User: The target is ribosomal RNA small subunit methyltransferase G from Pseudomonadota. Its sequence: MADRRKETLEAGLAALDSSWPAGLADQLLAYLDLLQYWNRRFNLTGERDPQRLLSAHVLDCAAVSPHVQGGRLLDVGTGAGLPGLILAMARPQLHTVLLDSNGKKTRFCVQAKAELGLDNVEVVRARAESYSPQQAFDTVISRALTDAATFLSLTAHLCRPDGQWLLMKGADPGTELAEMGALGENARFIRLRVPGLQAVRHLVVIPATAETQRPDGPAAPATTSDD

The starting design is an 84-residue minibinder: MKTREELIEELEDLVDEFFDEIEEFLENPGSEEFARGESPRDAARIRRYLRRFYADYMFGRLDDDDNWTEEELRFLIEKLKKLR

In silico complex, binder last:
Amino acid sequence: MADRRKETLEAGLAALDSSWPAGLADQLLAYLDLLQYWNRRFNLTGERDPQRLLSAHVLDCAAVSPHVQGGRLLDVGTGAGLPGLILAMARPQLHTVLLDSNGKKTRFCVQAKAELGLDNVEVVRARAESYSPQQAFDTVISRALTDAATFLSLTAHLCRPDGQWLLMKGADPGTELAEMGALGENARFIRLRVPGLQAVRHLVVIPATAETQRPDGPAAPATTSDD
Amino acid sequence: MKTREELIEELEDLVDEFFDEIEEFLENPGSEEFARGESPRDAARIRRYLRRFYADYMFGRLDDDDNWTEEELRFLIEKLKKLR
């Protein structure tokens, strides 16, 4: 049986961008093989359909690559290394930290880093609010279900004054952004069209600015009054 | 008899298993994924607990002594297991 996964990944990557590192599709397949091997024992992800893994996990992460600013990326709550491992493979010059407090998740990420030869990846097991890197990040990204205001509040010290937050969302984030108050005023979102995925994904972009955002917590988070 | 740590790990596994269903439930106010047949009070409690759990899981607060009771953990575990 021909490996249709590689053909699908190559077509999907080509539809997203004209330039990717040589061998990216093979690295992504090696990642997926490792993920599926671990998933038989540890339930790292709920997705079991091989075709949906390509689009809903790999290609949707790759679609984010053009929107990552700067040379330092933090993936908070990285889980199975998504999106961080995909972005690190897609951009070898991007220094990527995979942050998770869960030991099972970080052990998987350590093995993936080693087996894929990813010298641009660091794995950190820590609570995000307690994590104190030597340098803050140009981009802080998450694909977590935490609301945006809470996420920014707990990671404010990790984002550079000129940096940004990227939040990967499934549903249209317009209502959530409107309810964020001041954070919503500076945020924008990008509709991502992911090859092989019928549903549209969204990426929320929230810039840090010297006027409105400090690493140590600005005065006006929109959601502190909610339960 | 499971320890609190074992309950947290079980709930983390269930949340990973049902990530897409939980995402739909939390992002779509009309979704009934975990609320079908539940009282209005229990449906609201499920949403609050899932949002709280994701925040605490994301930021590493699940192990804090005062944060999650065994009763709260068992409540969510039972609700998520119904999706199987």
């Amino acid at each position: 049986m021909a490996d249709r996964r590689k053909e699908t990944l190559e077509a999907g990557l080509a539809a997203l961008d004209s330039s990717w590192p040589a061998g990216l599709a093979d690295q992504l397949l090696a990642y997926l093989d490792l993920l599926q091997y671990w998933n038989r024992r540890f339930n790292l992800t709920g997705e079991r359909d091989p075709q949906r893994l390509l689009s809903a996990h790999v290609l949707d992460c790759a679609a984010v690559s053009p929107h990552v600013q700067g040379g330092r990326l933090l993936d908070v709550g990285t889980g199975a290394g998504l999106p961080g491992l995909i972005l690190a493979m897609a951009r070898p010059q991007l220094h990527t930290v995979l942050l998770d407090s869960n030991g099972k998740k970080t052990r998987f990420c350590v093995q993936a880093k080693a087996e894929l030869g990813l010298d641009n990846v660091e794995v950190v097991r820590a609570r995000a609010e307690s994590y104190s890197p030597q340098q803050a990040f140009d981009t802080v990204i998450s694909r977590a279900l935490t609301d945006a205001a809470t996420f920014l509040s707990l990671t404010a010290h990790l984002c550079r004054p000129d940096g940004q937050w990227l939040l990967m969302k499934g549903a249209d984030p317009g209502t959530e952004l409107a309810e964020m108050g001041a954070l919503g005023e500076n945020a924008r979102f990008i509709r991502l069209r992911v090859p092989g995925l019928q549903a549209v994904r969204h990426l929320v972009v929230i810039p840090a600015t010297a006027e409105t955002q400090r690493p140590d917590g600005p005065a006006a988070p929109a959601t502190t009054s909610d339960d | 008899m499971k320890t609190r740590e074992e309950l947290i790990e079980e709930l983390e596994d269930l949340v990973d298993e049902f990530f897409d269903e939980i995402e739909e439930f939390l992002e779509n106010p009309g979704s009934e994924e975990f609320a079908r047949g539940e009282s209005p009070r229990d449906a609201a409690r499920i949403r609050r607990y899932l949002r709280r759990f994701y925040a605490d899981y994301m930021f590493g607060r699940l192990d804090d002594d005062d944060n999650w009771t065994e009763e709260e953990l068992r409540f969510l575990i039972e609700k998520l297991k119904k999706l199987r």

What is the site like?

Reply: It combines hydrophobic target residues, including L145, F151 and L154, with basic ones such as K104, K105, R127 and R143. The binder faces it with helix 1, helix 2 and the following loop. All structures and binding outcomes here are computed, and none is confirmed by measurement. Changed residues always belong to the binder, and their contact partners to the target.

User: E12 in helix 1 hydrogen-bonds to N102, and the backbone of loop residue G60 to R127. Should I worry about E12Q+G60E?

Reply: Yes, binding is predicted to worsen. No reliable bound arrangement emerges. The loop may need glycine's flexibility, but either change could be responsible.

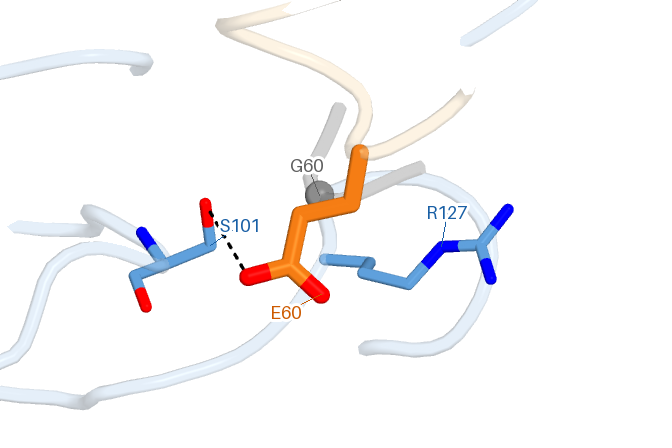
G60E beside target S101 and R127, with the old side chain gray, the new one orange and target residues blue. Dashes in these pictures mark polar contacts in a single prediction; the text goes by what most predictions agree on, which may be fewer bonds.

User: A55 in helix 2 only grazes T146. What is predicted for A55T?

Reply: Improvement. T55 packs against T146 and hydrogen-bonds to it, while binder F59 gains contact with target T155. Threonine probably suits this spot because it offers both a hydroxyl and a methyl group at short reach. This design becomes the incumbent.

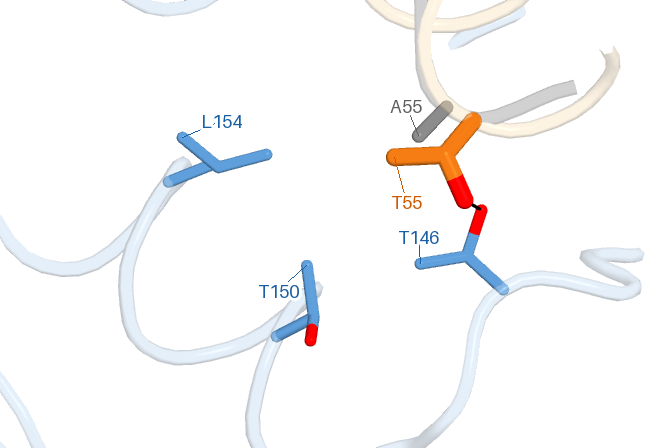
A55T with target T146, T150 and L154.

User: R48 in helix 2 has no lasting target contact. Does R48E bind more tightly or more loosely than the incumbent?

Reply: Neither; predicted binding is about the same. E48 also makes no lasting contact, which probably explains why reversing the charge matters little. The incumbent stays.

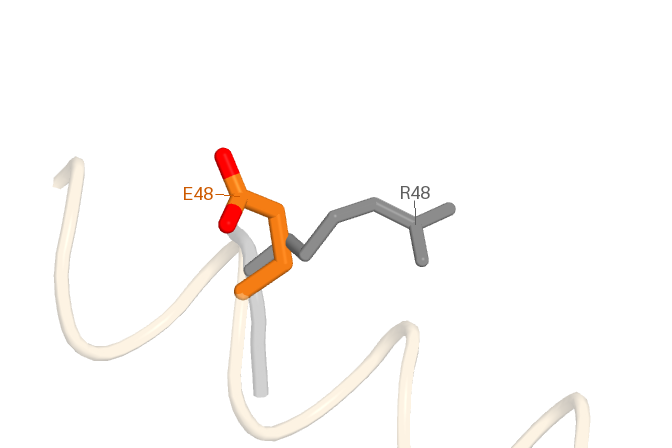
R48E, with no target residue near enough to draw.

User: In helix 2, R51 brushes L145, while Y54 lies against A144 and L145 and hydrogen-bonds to the R143 backbone. Is R51Y+Y54L neutral?

Reply: No, it is predicted to be detrimental. Y51 still only brushes L145, and L54 keeps L145 alone. Losing tyrosine's reach and hydroxyl at 54 is a plausible cause, though the changes are not separated.

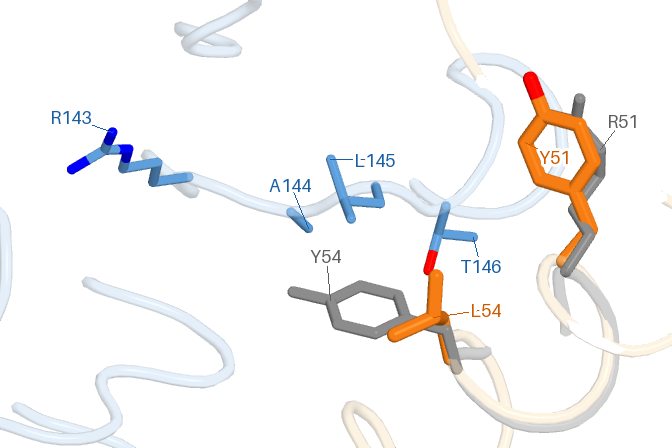
Y54L and R51Y with target R143, A144, L145 and T146.

User: In helix 1, F19 rests on R143 and L145, and E23 touches L145 and forms a salt bridge with R143. F59 in helix 2 contacts A128, F151, L154 and T155; loop residue R61 pairs with E129 and touches L154. Does F19V+E23K+F59V+R61E weaken binding?

Reply: Yes, it is predicted to be far weaker, with no convincing complex. Two aromatic rings disappear and two salt bridges become potential repulsions, so several causes are possible.

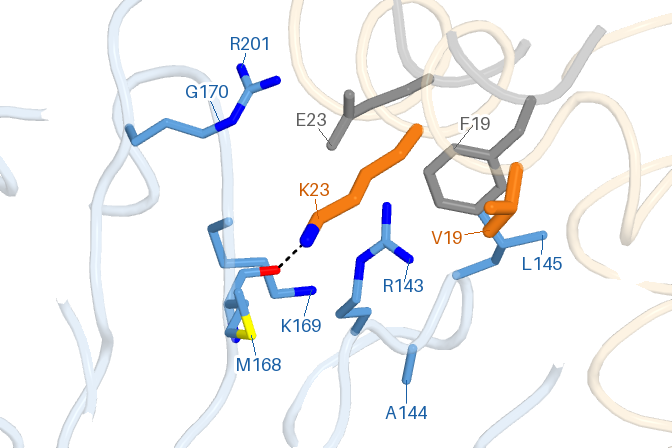
E23K and F19V with target residues including R143, L145 and K169.

User: In helix 1, D13 pairs with K104 and touches N43, and E17 grazes N43 and G46. Loop residue D64 pairs with R127, and F59 sits in its hydrophobic patch. Characterise D13E+E17Q+F59Y+D64V.

Reply: Severely impaired binding, as modelled. E13 loses its contacts, Q17 skims N43, and V64 cannot form a salt bridge. Y59 keeps A128 and L154 but trades F151 and T155 for V76 and T146. The lost charge pairs and altered ring packing may both contribute.

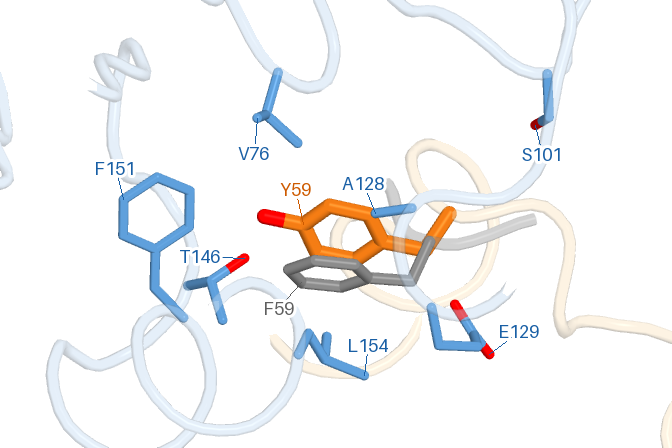
F59Y with target residues including V76, A128, F151 and L154.

User: D20 in helix 1 forms salt bridges with R52 and R143. F19 leans on R143 and L145, F59 on the F151 patch, and D64 pairs with R127. Could F19Y+D20G+F59Y+D64S wreck binding?

Reply: Yes, a large loss is predicted, and the binder cannot be placed with confidence. Removing acids that face arginines may hurt, as may putting helix-destabilising glycine at 20 or adding hydroxyls to packed rings.

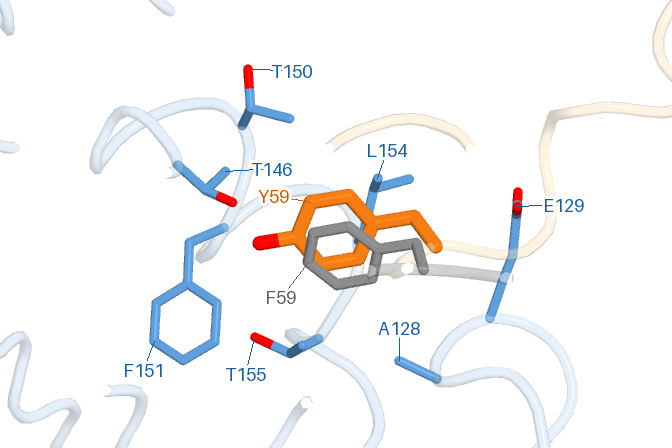
F59Y with target residues including A128, F151, L154 and T155.

User: D20 and E23 both pair with R143, Y54 bonds to its backbone, and F59 spans A128 to T155. Give a short verdict on D20N+E23M+Y54K+F59M.

Reply: A predicted decline. M23 and K54 keep only L145, M59 keeps F151 and L154, and N20 barely reaches the target. Some hydrophobic contact survives, but it seemingly cannot make up for the lost polar bonds around R143.

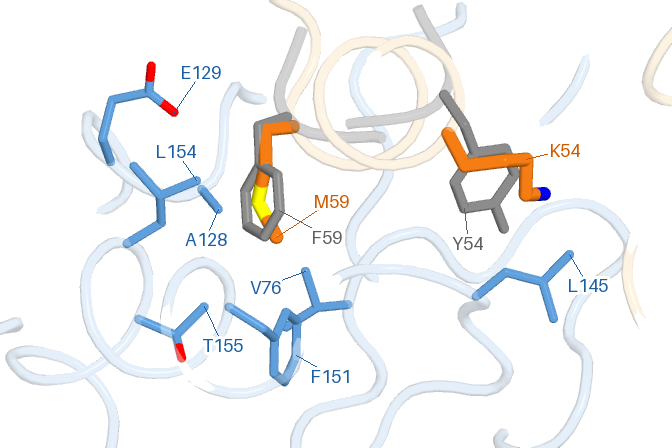
F59M and Y54K with target residues including L145, F151 and L154.

User: L26 in helix 1 rests on L145, E23 and Y54 engage R143, and F59 occupies the F151 patch. Is E23D+L26F+Y54F+F59L tighter or looser?

Reply: Looser, by prediction. The shorter D23 loses its salt bridge, and F26 and F54 contact only L145. L59 keeps F151 and L154 and gains a backbone hydrogen bond to A128. Binder R51 newly pairs with target E179, but binder E27 and T55 lose hydrogen bonds. Similar side chains apparently need not preserve the fit.

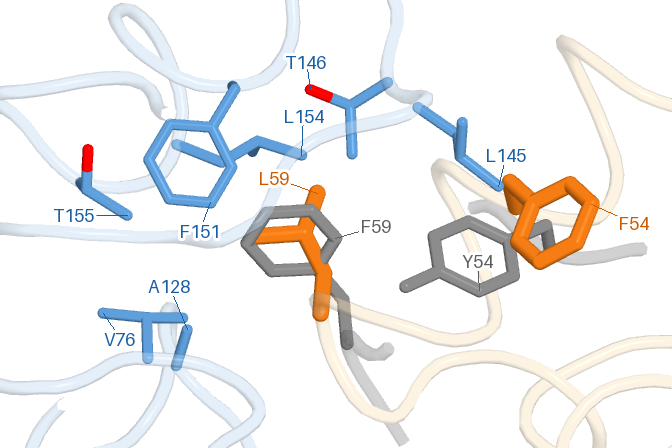
F59L and Y54F with target residues including L145, F151 and L154.

User: E27 in helix 1 touches A171 and bonds to its backbone. L26 and Y54 lie against L145, and loop residue D63 has no stable partner. Is L26K+E27F+Y54F+D63R neutral?

Reply: No, the prediction is unfavorable. K26 bonds to the L145 backbone, F27 meets L145 and E176, F54's backbone bonds to T146, and R63 stays free. These gains probably fail to offset losing E27's hydrogen bond, binder E23's salt bridge and binder T55's hold on T146.

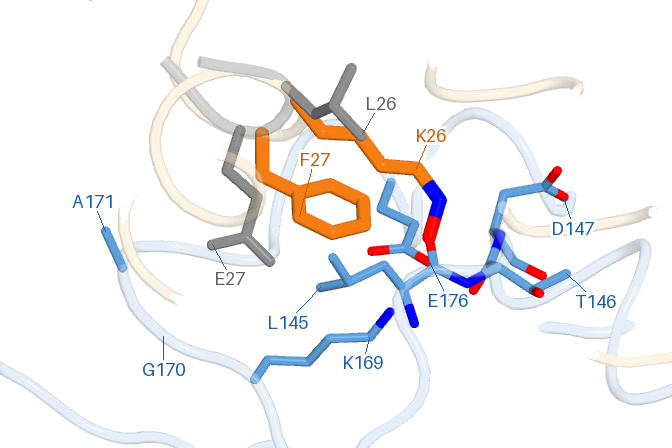
E27F and L26K with target residues including L145, A171 and E176.

User: F19 and Y54 each contact both R143 and L145. Does F19L+Y54Q make a weaker binder?

Reply: Yes, weaker in the prediction. Both replacements touch only L145, and binder L26 loses contact with it. This suggests that at least one of the rings is needed to cover the target's R143 to L145 loop.

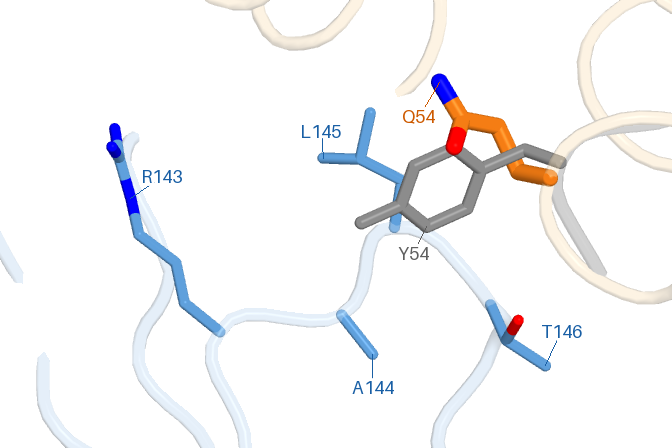
Y54Q with target R143, A144, L145 and T146.

User: In helix 2, T55 bonds to T146 and M58 nestles against A144 and F151. Characterise T55R+M58Q.

Reply: Predicted binding is essentially unchanged. R55 lies against T150, while Q58 keeps F151 and hydrogen-bonds to S142 and T146. Glutamine may be taking over threonine's polar role, balancing contacts lost from helix 1. The incumbent stays.

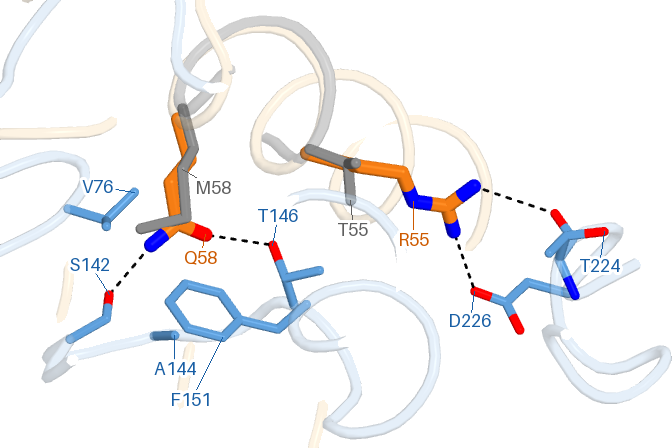
M58Q and T55R with target residues including S142, A144, T146 and F151.

User: T55 both packs against and bonds to T146. Should T55H worry me?

Reply: Yes, weaker binding is expected. H55 merely grazes T150, while binder M58 loses target F151 and binder F59 loses target T155. The likely cost is giving up T146 with nothing to compensate.

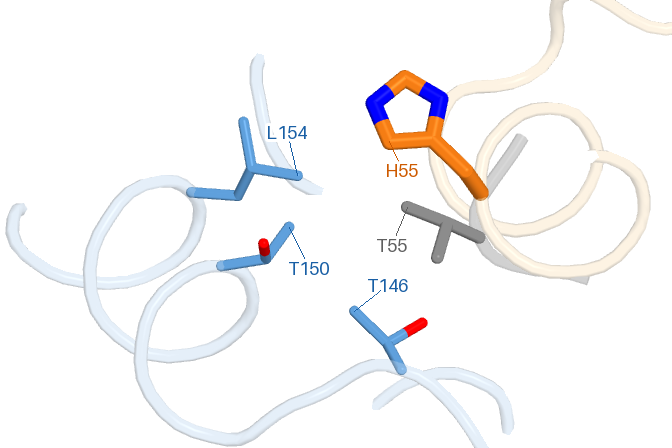
T55H with target T146, T150 and L154.

User: F19 covers R143 and L145, M58 and F59 share F151, and D64 pairs with R127. Sum up F19E+M58E+F59N+D64E briefly.

Reply: A computed decline. E19 gains a salt bridge to R143, but binder D20 loses its own. E58 makes only glancing contacts, N59 keeps just L154, and E64 lets go of R127. Placing a charge and an amide against the hydrophobic patch is probably costly.

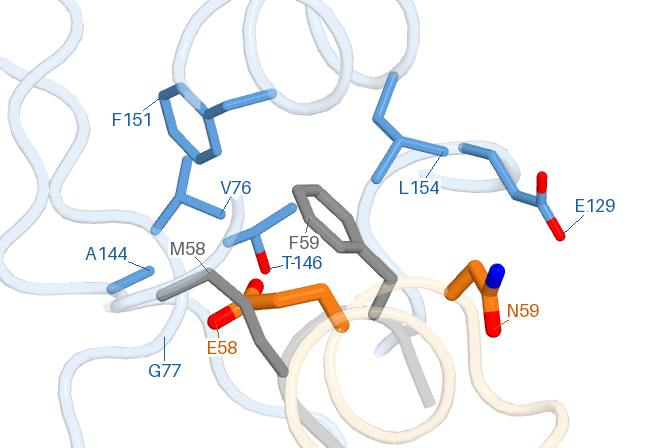
M58E and F59N with target residues including V76, A144, F151 and L154.

User: D16 in helix 1 pairs with K105, and F59 contacts A128, F151, L154 and T155. Is D16E+F59Y tighter or looser than the incumbent?

Reply: It is modelled as looser. E16 loses the salt bridge. Y59 touches E129 and L154 and bonds to R127 through its backbone, but leaves F151. Aspartate's length, phenylalanine's lack of a hydroxyl, or both may matter.

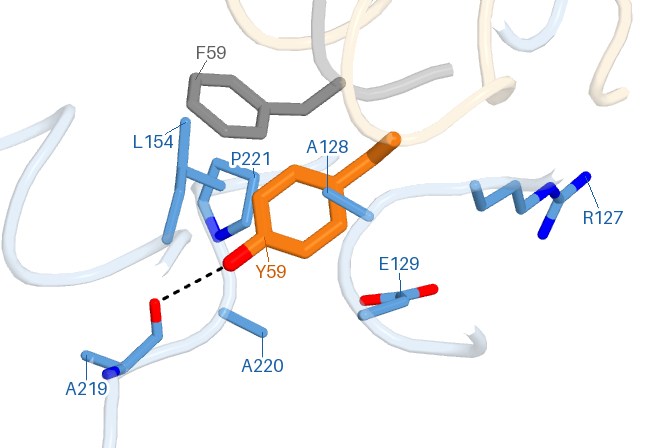
F59Y with target residues including R127, A128, E129 and L154.

User: In helix 1, E17 skims N43 and G46, and F18 has no persistent target contact. Is E17T+F18N neutral?

Reply: No, it is predicted to be beneficial. T17 settles against G46, N18 remains uninvolved, and binder M58 regains contact with target G77. A compact residue at 17 may fit this loop better, though an indirect effect of N18 is possible. This is the new incumbent.

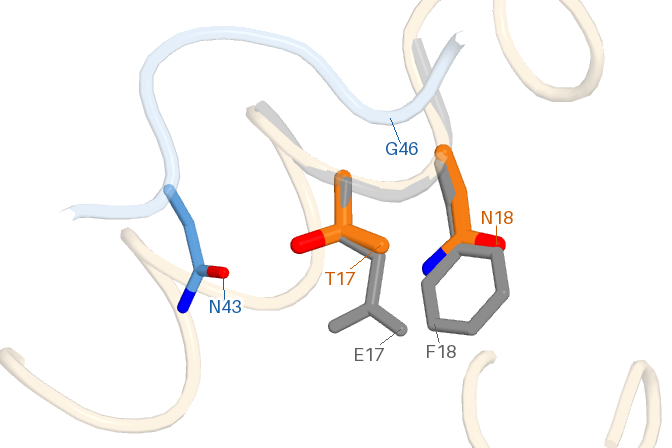
E17T and F18N with target N43 and G46.

User: R61 pairs with E129 and touches L154, but sits near the like-charged R127. R41 in helix 2, L62 in the loop and R74 in helix 3 have no regular partners. Does R41E+R61K+L62V+R74E weaken binding?

Reply: No, predicted binding is stronger, so this becomes the incumbent. K61 keeps the E129 salt bridge without the close approach to R127 or the L154 contact; the other three stay unengaged. Reduced repulsion could explain the gain, as could a more negative binder facing a basic site.

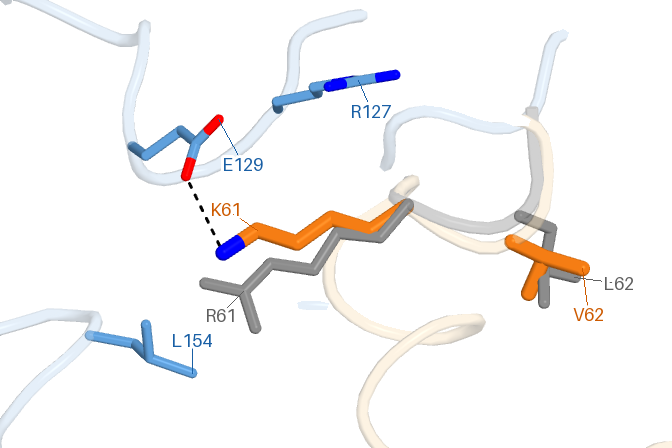
R61K and L62V with target R127, E129 and L154.

User: F19 rests on R143 and L145, and T55 holds T146. Characterise F19M+T55G.

Reply: Greatly impaired binding is predicted, with no dependable bound structure. The ring and the hydroxyl disappear together, and glycine may loosen helix 2, so neither change can be singled out.

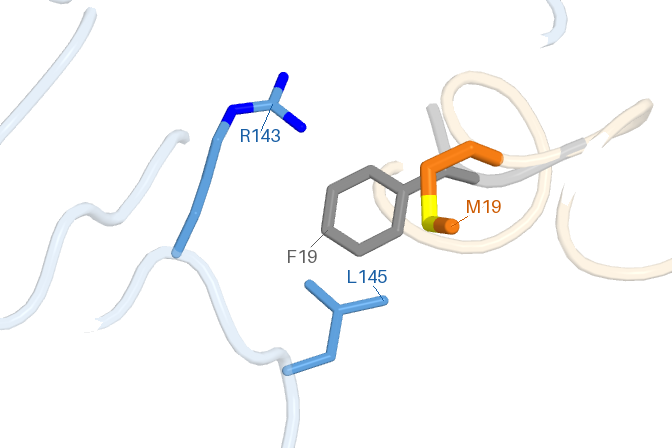
F19M with target R143 and L145.

User: Which design is best overall, and what does this target want?

Reply: The best carries E17T+F18N+R41E+A55T+R61K+L62V+R74E and is predicted to bind far better than the start, with a confidently modelled interface. Its sequence: MKTREELIEELEDLVDTNFDEIEEFLENPGSEEFARGESPEDAARIRRYLRRFYTDYMFGKVDDDDNWTEEELEFLIEKLKKLR

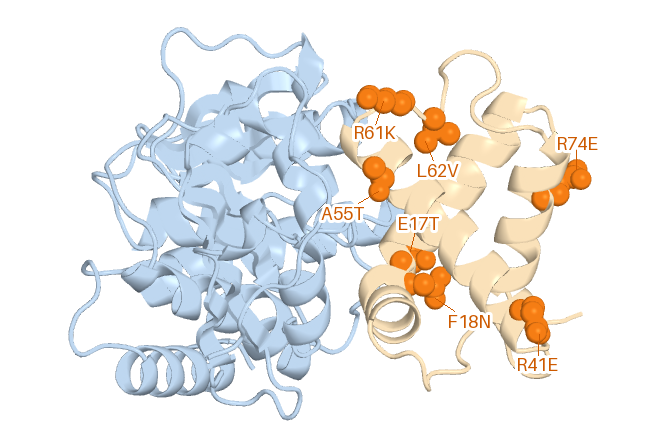
The final complex, with the target pale blue, the binder pale orange and side chains that differ from the start as orange spheres.

The predictions favor hydrophobic packing bordered by matched charges. Binder F19, I22, L26 and Y54 gather around target L145, while M58 and F59 cover the F151 patch. Threonine at 55, bonding to target T146, is the only gain traced to a single change. Glutamine at 58 appears tolerable alongside arginine at 55.

Around that core, they favor binder acids facing target bases: D13 with K104, D16 with K105, D20 with R52 and R143, E23 with R143, and D64 with R127. Binder E27 and G60 add hydrogen bonds, K61 pairs with target E129, and a compact T17 sits by target N43.

They disfavor histidine at 55 and designs that replace the rings at 19, 54 or 59, or remove or resize the paired acids. Those ring and acid changes always come in combination, so their individual costs remain uncertain.